# Reading the interface of a nanobody designed against PilT

The surface this nanobody covered on PilT, the pilus retraction motor protein from Pseudomonadota, was mostly helical, with adjoining loops and a little strand. It offered a mix of hydrophobic side chains, charged groups and backbone available for hydrogen bonding.

Target sequence: MRLLLDTHVLLWWLGDSPRLGPKARACFQRNDDELYASIVSLWEVAIKSRTGKIDATASLVAAHLADSAIPILPVELGHLNLLEQLPLIHRDPFDRMLVAQSLALSATIMTDDAMIGAYGVPTIAARE

Starting nanobody (VHH, 121 residues): EVQLLESGGGLVQPGGSLRLSCAASGFRVRMYGMSWVRQAPGKGPEWVSGISLFTGYTYYAASVKGRFTISRDNSKNTLYLQMNSLRAEDTAVYYCARVIRRRGGNLYVPRGQGTLVTVSS

Computed backbone of the complex, before any changes:
Amino acid sequence: MRLLLDTHVLLWWLGDSPRLGPKARACFQRNDDELYASIVSLWEVAIKSRTGKIDATASLVAAHLADSAIPILPVELGHLNLLEQLPLIHRDPFDRMLVAQSLALSATIMTDDAMIGAYGVPTIAARE
Amino acid sequence: EVQLLESGGGLVQPGGSLRLSCAASGFRVRMYGMSWVRQAPGKGPEWVSGISLFTGYTYYAASVKGRFTISRDNSKNTLYLQMNSLRAEDTAVYYCARVIRRRGGNLYVPRGQGTLVTVSS
Repeated sequence: MRLLLDTHVLLWWLGDSPRLGPKARACFQRNDDELYASIVSLWEVAIKSRTGKIDATASLVAAHLADSAIPILPVELGHLNLLEQLPLIHRDPFDRMLVAQSLALSATIMTDDAMIGAYGVPTIAARE
Repeated sequence: EVQLLESGGGLVQPGGSLRLSCAASGFRVRMYGMSWVRQAPGKGPEWVSGISLFTGYTYYAASVKGRFTISRDNSKNTLYLQMNSLRAEDTAVYYCARVIRRRGGNLYVPRGQGTLVTVSS
């Protein structure tokens, strides 16, 4: 199956955080699961790094994703077309782009954010 | 050039304490997960302890949990292992290593010659 990681899940896995639950960890270990990060998560890191909310840089995250063989999805025009069609459930632009990309990729989002699940896309909880 | 220089080993009696140091050069210790690995005479490498990237969460092998403490000082670019209540089975060459996070399991990358710890009465 294809899995798209939200930003917190990505950082938890790279940092080997115990917050990442055993079910989510198993997805990282399985050879038949395709894992993807989004460039939008690196964008969120860059913004929050400048404000001091995250102690990491986008370049550092990208280097460690390369070591993990987790590809970074760019934003494509088709993702923007899907974004324009999403219901106005919440205002988080990073989450809304992840939803649009998950639809384009036919992927499940690994996230603990209930607002992402409200869009009706498949999700896997990260803390379980 | 990436280098790791371990120090602080020596001969100590059972129940004693030692503090190992690992001075890093060529990279910043905050930029990687870091670990301690040991190799006893005639045995393969054994993972001892680690400190994670970003969060700084610490991990310990069951054999050392409660006795050993890993820490780092980012300003000195140095990793530490405080070893208390030492036992004869802790006798080994201790190496520090960078952690490469991989889906199939972490890779531990030592670069130094290690520091010998001998626990004997």

All structures and binding outcomes here were computed by a model, and none was measured. Numbering is sequential along each chain and does not follow an antibody scheme. Each variant was compared with the parent sequence, meaning the best design up to that point.

## CDR3 and CDR2 around the target's W13 and H64

The binder change R101Y, when placed in the parent sequence, shifted predicted binding sharply for the worse. In CDR3, R101 had formed a salt bridge with target D16, rested against W13 and D16, and hydrogen bonded to the W13 backbone. Its own backbone bonded to target S68, and its charge lay near the like charge of target R25. With tyrosine, the model found no reliable binding pose. A neutral ring cannot make a salt bridge, which may account for part of the loss.

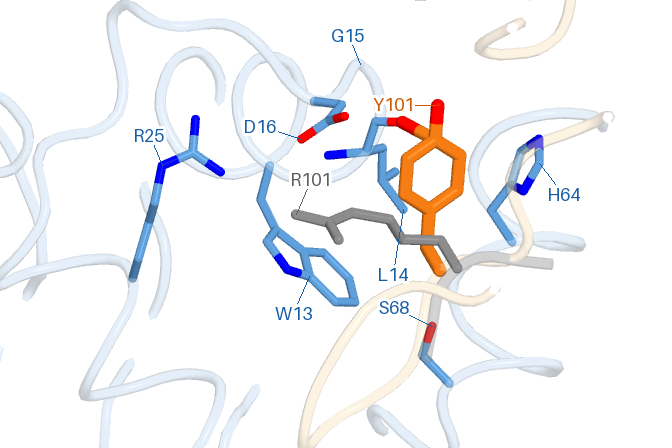
R101Y near target W13, D16, R25 and S68, with the old side chain in gray, the new one in orange and target residues in blue. Here and below, any dashes link polar atoms that lie close in one sampled model; some don't hold up in repeat predictions, and the text doesn't count them.

With L53D in CDR2, the binder was predicted to hold the target far less strongly. The leucine had leaned on target H64, whereas the aspartate variant could not be placed with confidence. A plausible reason is that a short, charged side chain supplies little packing surface and is costly to strip of water.

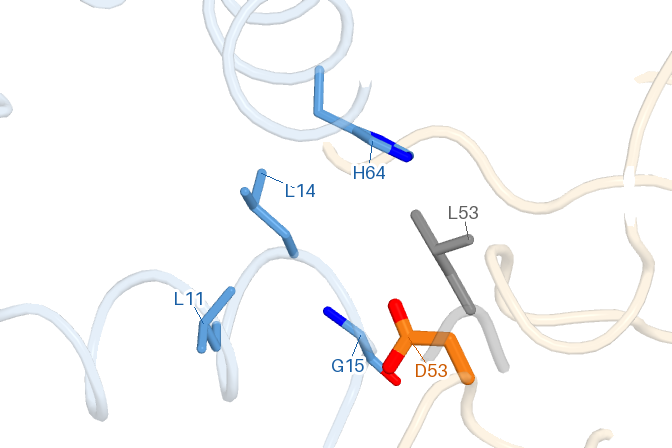
L53D beside target L11, L14, G15 and H64.

The binder with R101N was a much weaker predicted hit than the parent sequence. No dependable pose emerged. Asparagine can donate hydrogen bonds, but it is neutral and probably too short to span the target's W13 backbone and D16 as arginine had.

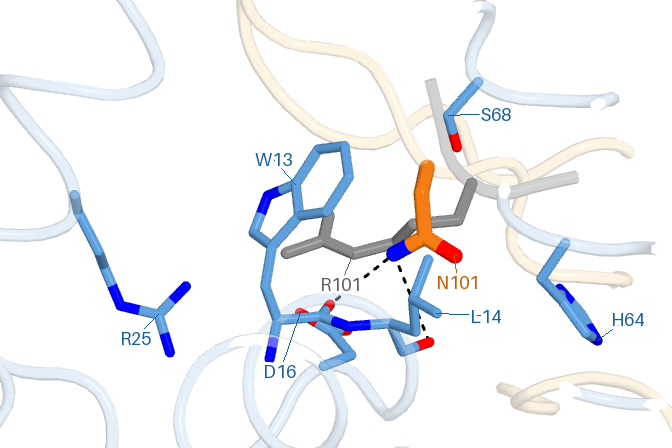
R101N with target W13, D16, R25 and S68.

The complex with the binder bearing I100L was predicted to be looser than the parent's. This CDR3 isoleucine had sat against target D67, and the leucine variant had no trustworthy pose to compare. The two residues are isomers, so shape may have mattered: isoleucine branches closer to the backbone, which affects both packing and loop conformation.

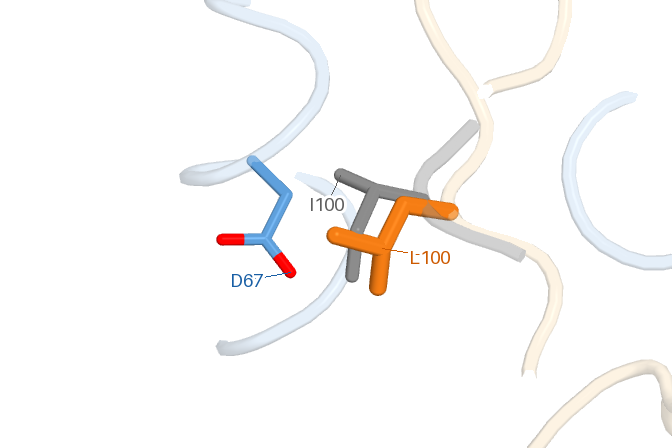
I100L next to target D67.

Putting R101L into the parent sequence moved computed binding strongly in the unfavorable direction. The model could not settle on a complex. Leucine might mimic the hydrocarbon stretch of arginine against target W13, but its side chain has nothing to offer the W13 backbone or the charge on D16.

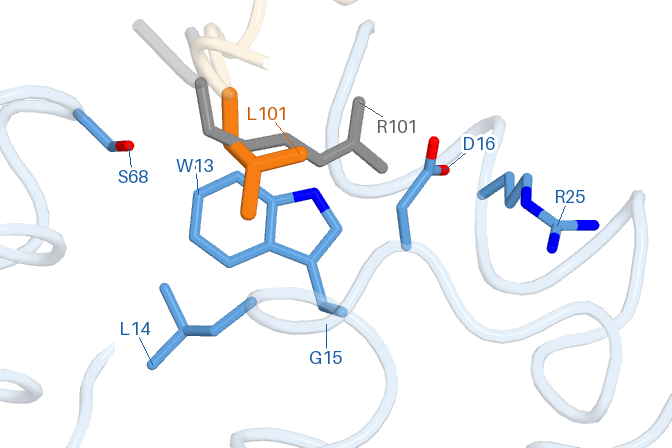
R101L among target W13, L14, D16 and R25.

When changed by R101H, the binder was expected to bind less strongly, though the drop was smaller than with tyrosine, asparagine or leucine. Histidine is shorter than arginine and mostly neutral at physiological pH, so it was probably a poor partner for target D16. Its pose was also uncertain, leaving the milder penalty unexplained. The starting design remained the parent sequence.

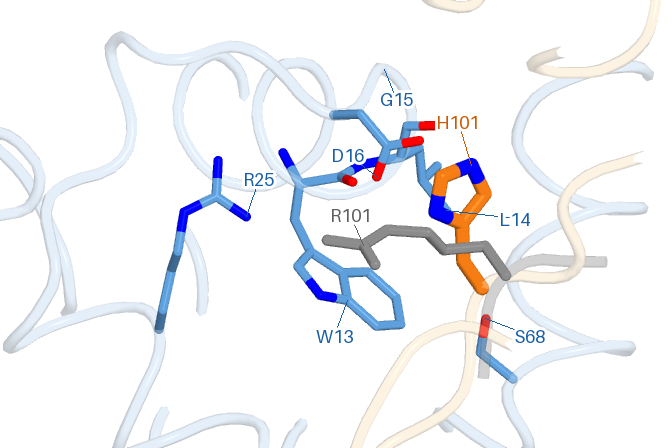
R101H near target W13, D16, R25 and S68.

## CDR1 against the target's L60 and H64

The binder with M31D was a stronger predicted hit than the parent sequence, and the change was carried forward. Methionine had touched target L60 and used its backbone to hydrogen bond with target H64. Aspartate did the same, so the contacts did not explain the gain. They did suggest that a long hydrophobic side chain was unnecessary here, and a bond made through the backbone can often survive a large change in side chain chemistry.

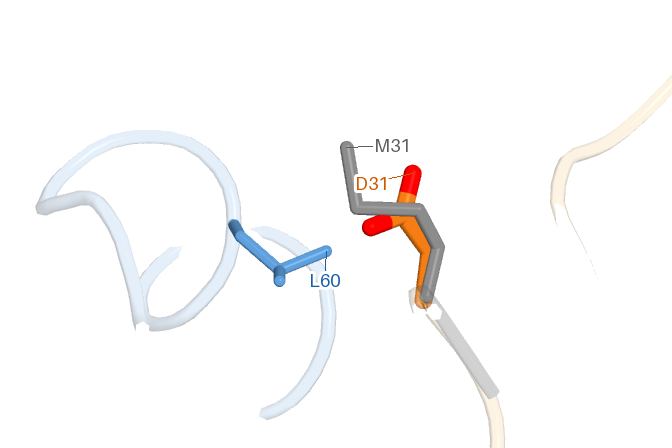
M31D beside target L60.

## The target's loops at P18 and R30

The complex formed with the CDR2 change Y57R was computed to be about as tight as that of the parent sequence, which now carried D31. Tyrosine had lain against target S17 and P18, while arginine kept only P18. The hydrocarbon part of arginine can rest on a proline ring, which may have been enough. The change was not kept.

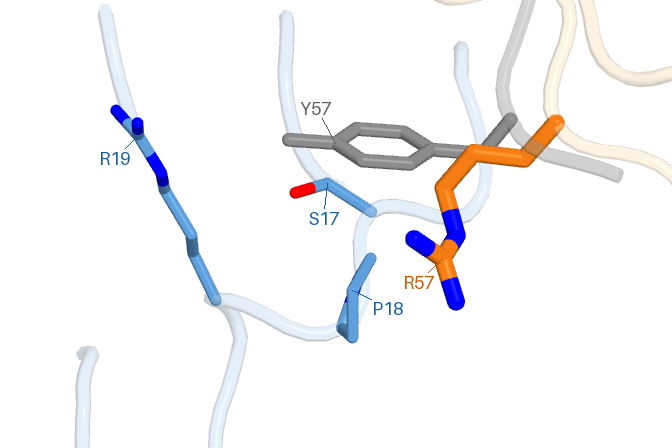
Y57R with target S17, P18 and R19.

In CDR3, R103K left predicted binding roughly where it was. Arginine had hydrogen bonded to the backbone of target F28, R30 and D33 and packed against F28 and L35. Lysine bonded to the backbone of target R30, N31 and D33 and packed against D33 and L35. Nearby, binder R102 gained contact with target S68, and binder G104 formed a backbone-to-backbone hydrogen bond with target F28. This site seemed able to accommodate either long, positive donor through a rearranged set of contacts. The parent sequence retained R103.

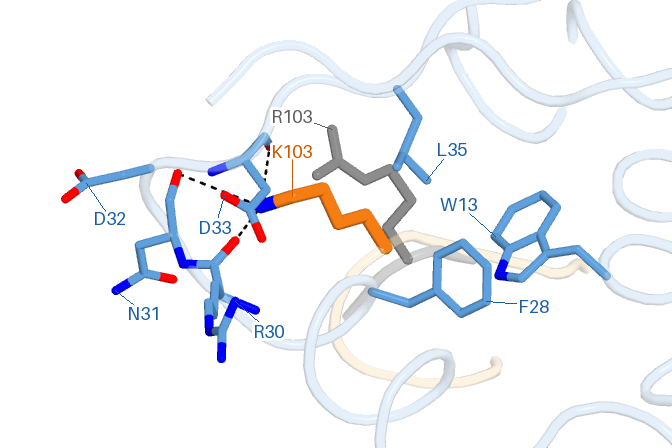
R103K among target F28, R30, N31, D33 and L35.

With Y57F, the binder was predicted to bind about as strongly as before, and Y57 stayed. Like arginine, phenylalanine held on to target P18 but not S17. Taken together, the variants at this position suggested that neither the tyrosine hydroxyl nor the S17 contact contributed much.

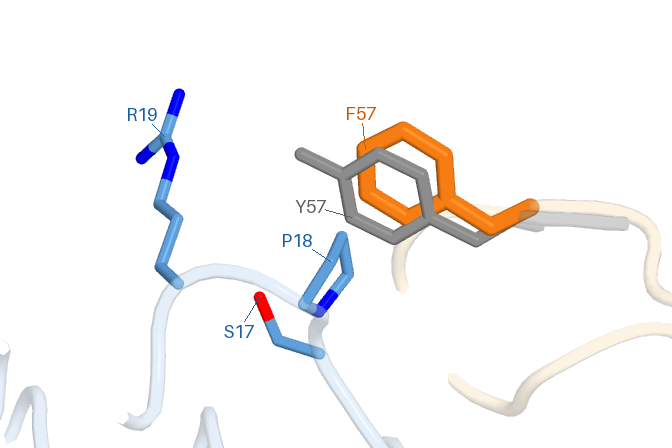
Y57F alongside target S17, P18 and R19.

## Within CDR1

The binder with V29I was a comparable hit to the parent sequence in the prediction. Neither valine nor isoleucine made a consistent contact with the target. The loop apparently tolerated the extra carbon without benefiting from it, and valine was retained.

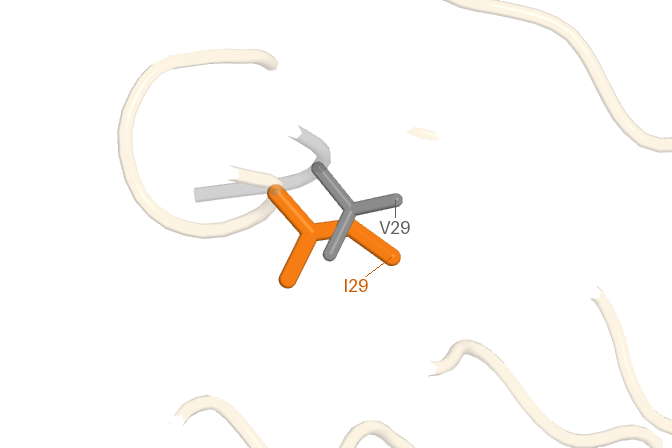
V29I in the binder, with no target residue close enough to be drawn.

## CDR3 at the target's W13 and D16

The complex bearing R101Y, this time alongside D31, was modelled as far looser than the parent's. In this parent sequence, binder R101 made all its earlier contacts and also touched target L14. Tyrosine again gave no credible pose, so the gain in CDR1 had not made the arginine dispensable.

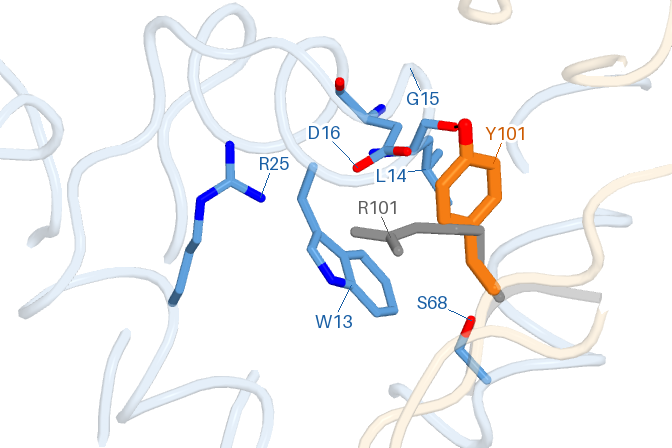
R101Y in the D31 binder, near target W13, L14, D16 and R25.

Introducing R101F into the parent sequence caused a large unfavorable shift in predicted binding. This variant could not be positioned reliably either. Aromatic, aliphatic and neutral polar replacements had all fallen short, even though they removed a positive charge from the vicinity of target R25. The simplest inference was that arginine's combination of reach, charge and hydrogen bonding outweighed that repulsion, and R101 stayed.

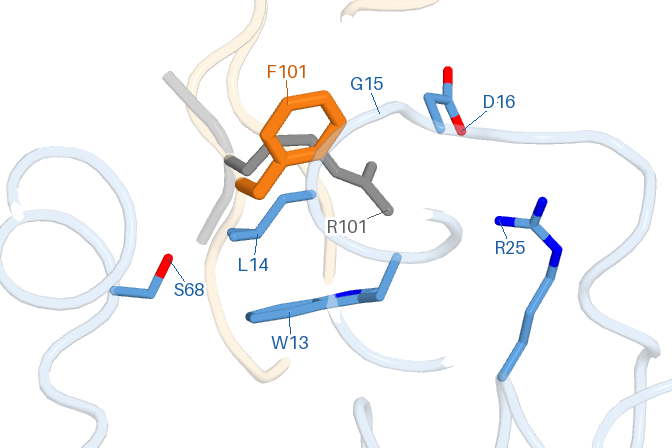
R101F with target W13, L14, D16 and R25.

## CDR2 along the target helix from L11 to G15

Once changed by T55Y, the binder was predicted to bind more strongly, and this variant became the parent sequence. Threonine had only grazed target G15. Tyrosine lay against target L11, W12, G15 and S17, while binder R101 lost its contact with target L14. The larger ring probably helped by covering surface that threonine could not reach. Glycine has no side chain, so a helix can present a flat spot there that suits an aromatic ring.

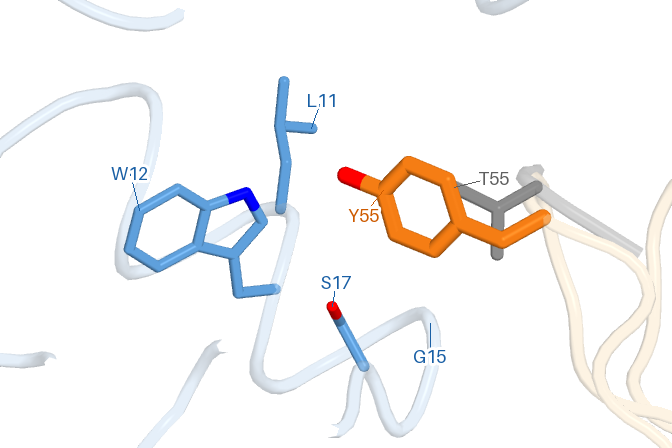
T55Y beside target L11, W12, G15 and S17.

The binder with F54K was a far weaker predicted hit than that parent sequence, and the change was dropped. Phenylalanine had nestled against target L11, L14 and A56, all nonpolar. The lysine variant yielded no convincing pose of its own. Losing the ring and bringing a charge to that hydrophobic patch were both likely to be costly.

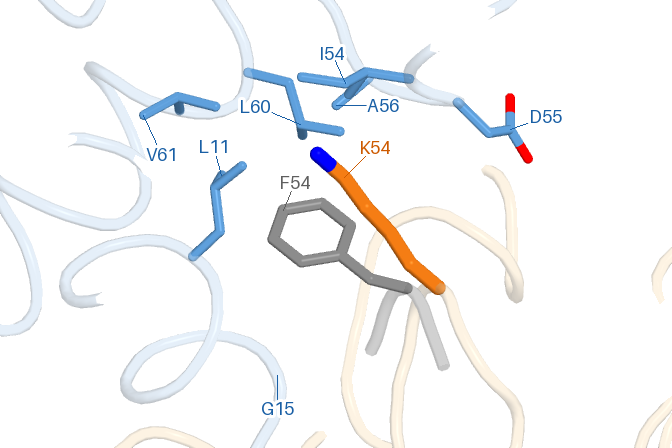
F54K laid onto the parent's pose, near target L11, D55, A56 and L60.

## What this PilT surface asked of a binder

The best design carried M31D and T55Y, and its predicted binding was far better than that of the start.

Final sequence: EVQLLESGGGLVQPGGSLRLSCAASGFRVRDYGMSWVRQAPGKGPEWVSGISLFYGYTYYAASVKGRFTISRDNSKNTLYLQMNSLRAEDTAVYYCARVIRRRGGNLYVPRGQGTLVTVSS

Its interface was modelled with confidence. It also included a salt bridge between binder R30 and target D55, which could not be assigned to either change.

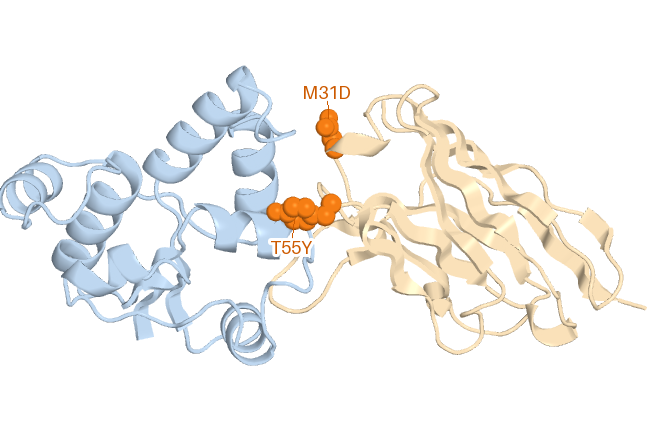
The whole final complex, with the target in pale blue, the binder in pale orange and the side chains from M31D and T55Y as orange spheres.

In the binder's CDR3, the predictions favored arginine at 101, where it paired with target D16 and bonded to the W13 backbone. They preferred isoleucine to leucine at 100, and accepted either arginine or lysine at 103, facing the target backbone around R30 and D33.

In CDR2, they favored nonpolar and aromatic packing: leucine at 53 against target L14 and H64, phenylalanine at 54 on target L11, L14 and A56, and tyrosine at 55 over target W12 and G15. Binder S52 and Y59 bonded to the target backbone and binder Y32 touched target H64, but these were never varied. In CDR1, aspartate was preferred to methionine at 31, for reasons the contacts did not reveal. Binder positions 29 and 57 were indifferent to the replacements tried.

The changes the predictions argued against most strongly were replacing binder R101 and putting a charged side chain into the CDR2 packing surface, as with aspartate at 53 or lysine at 54.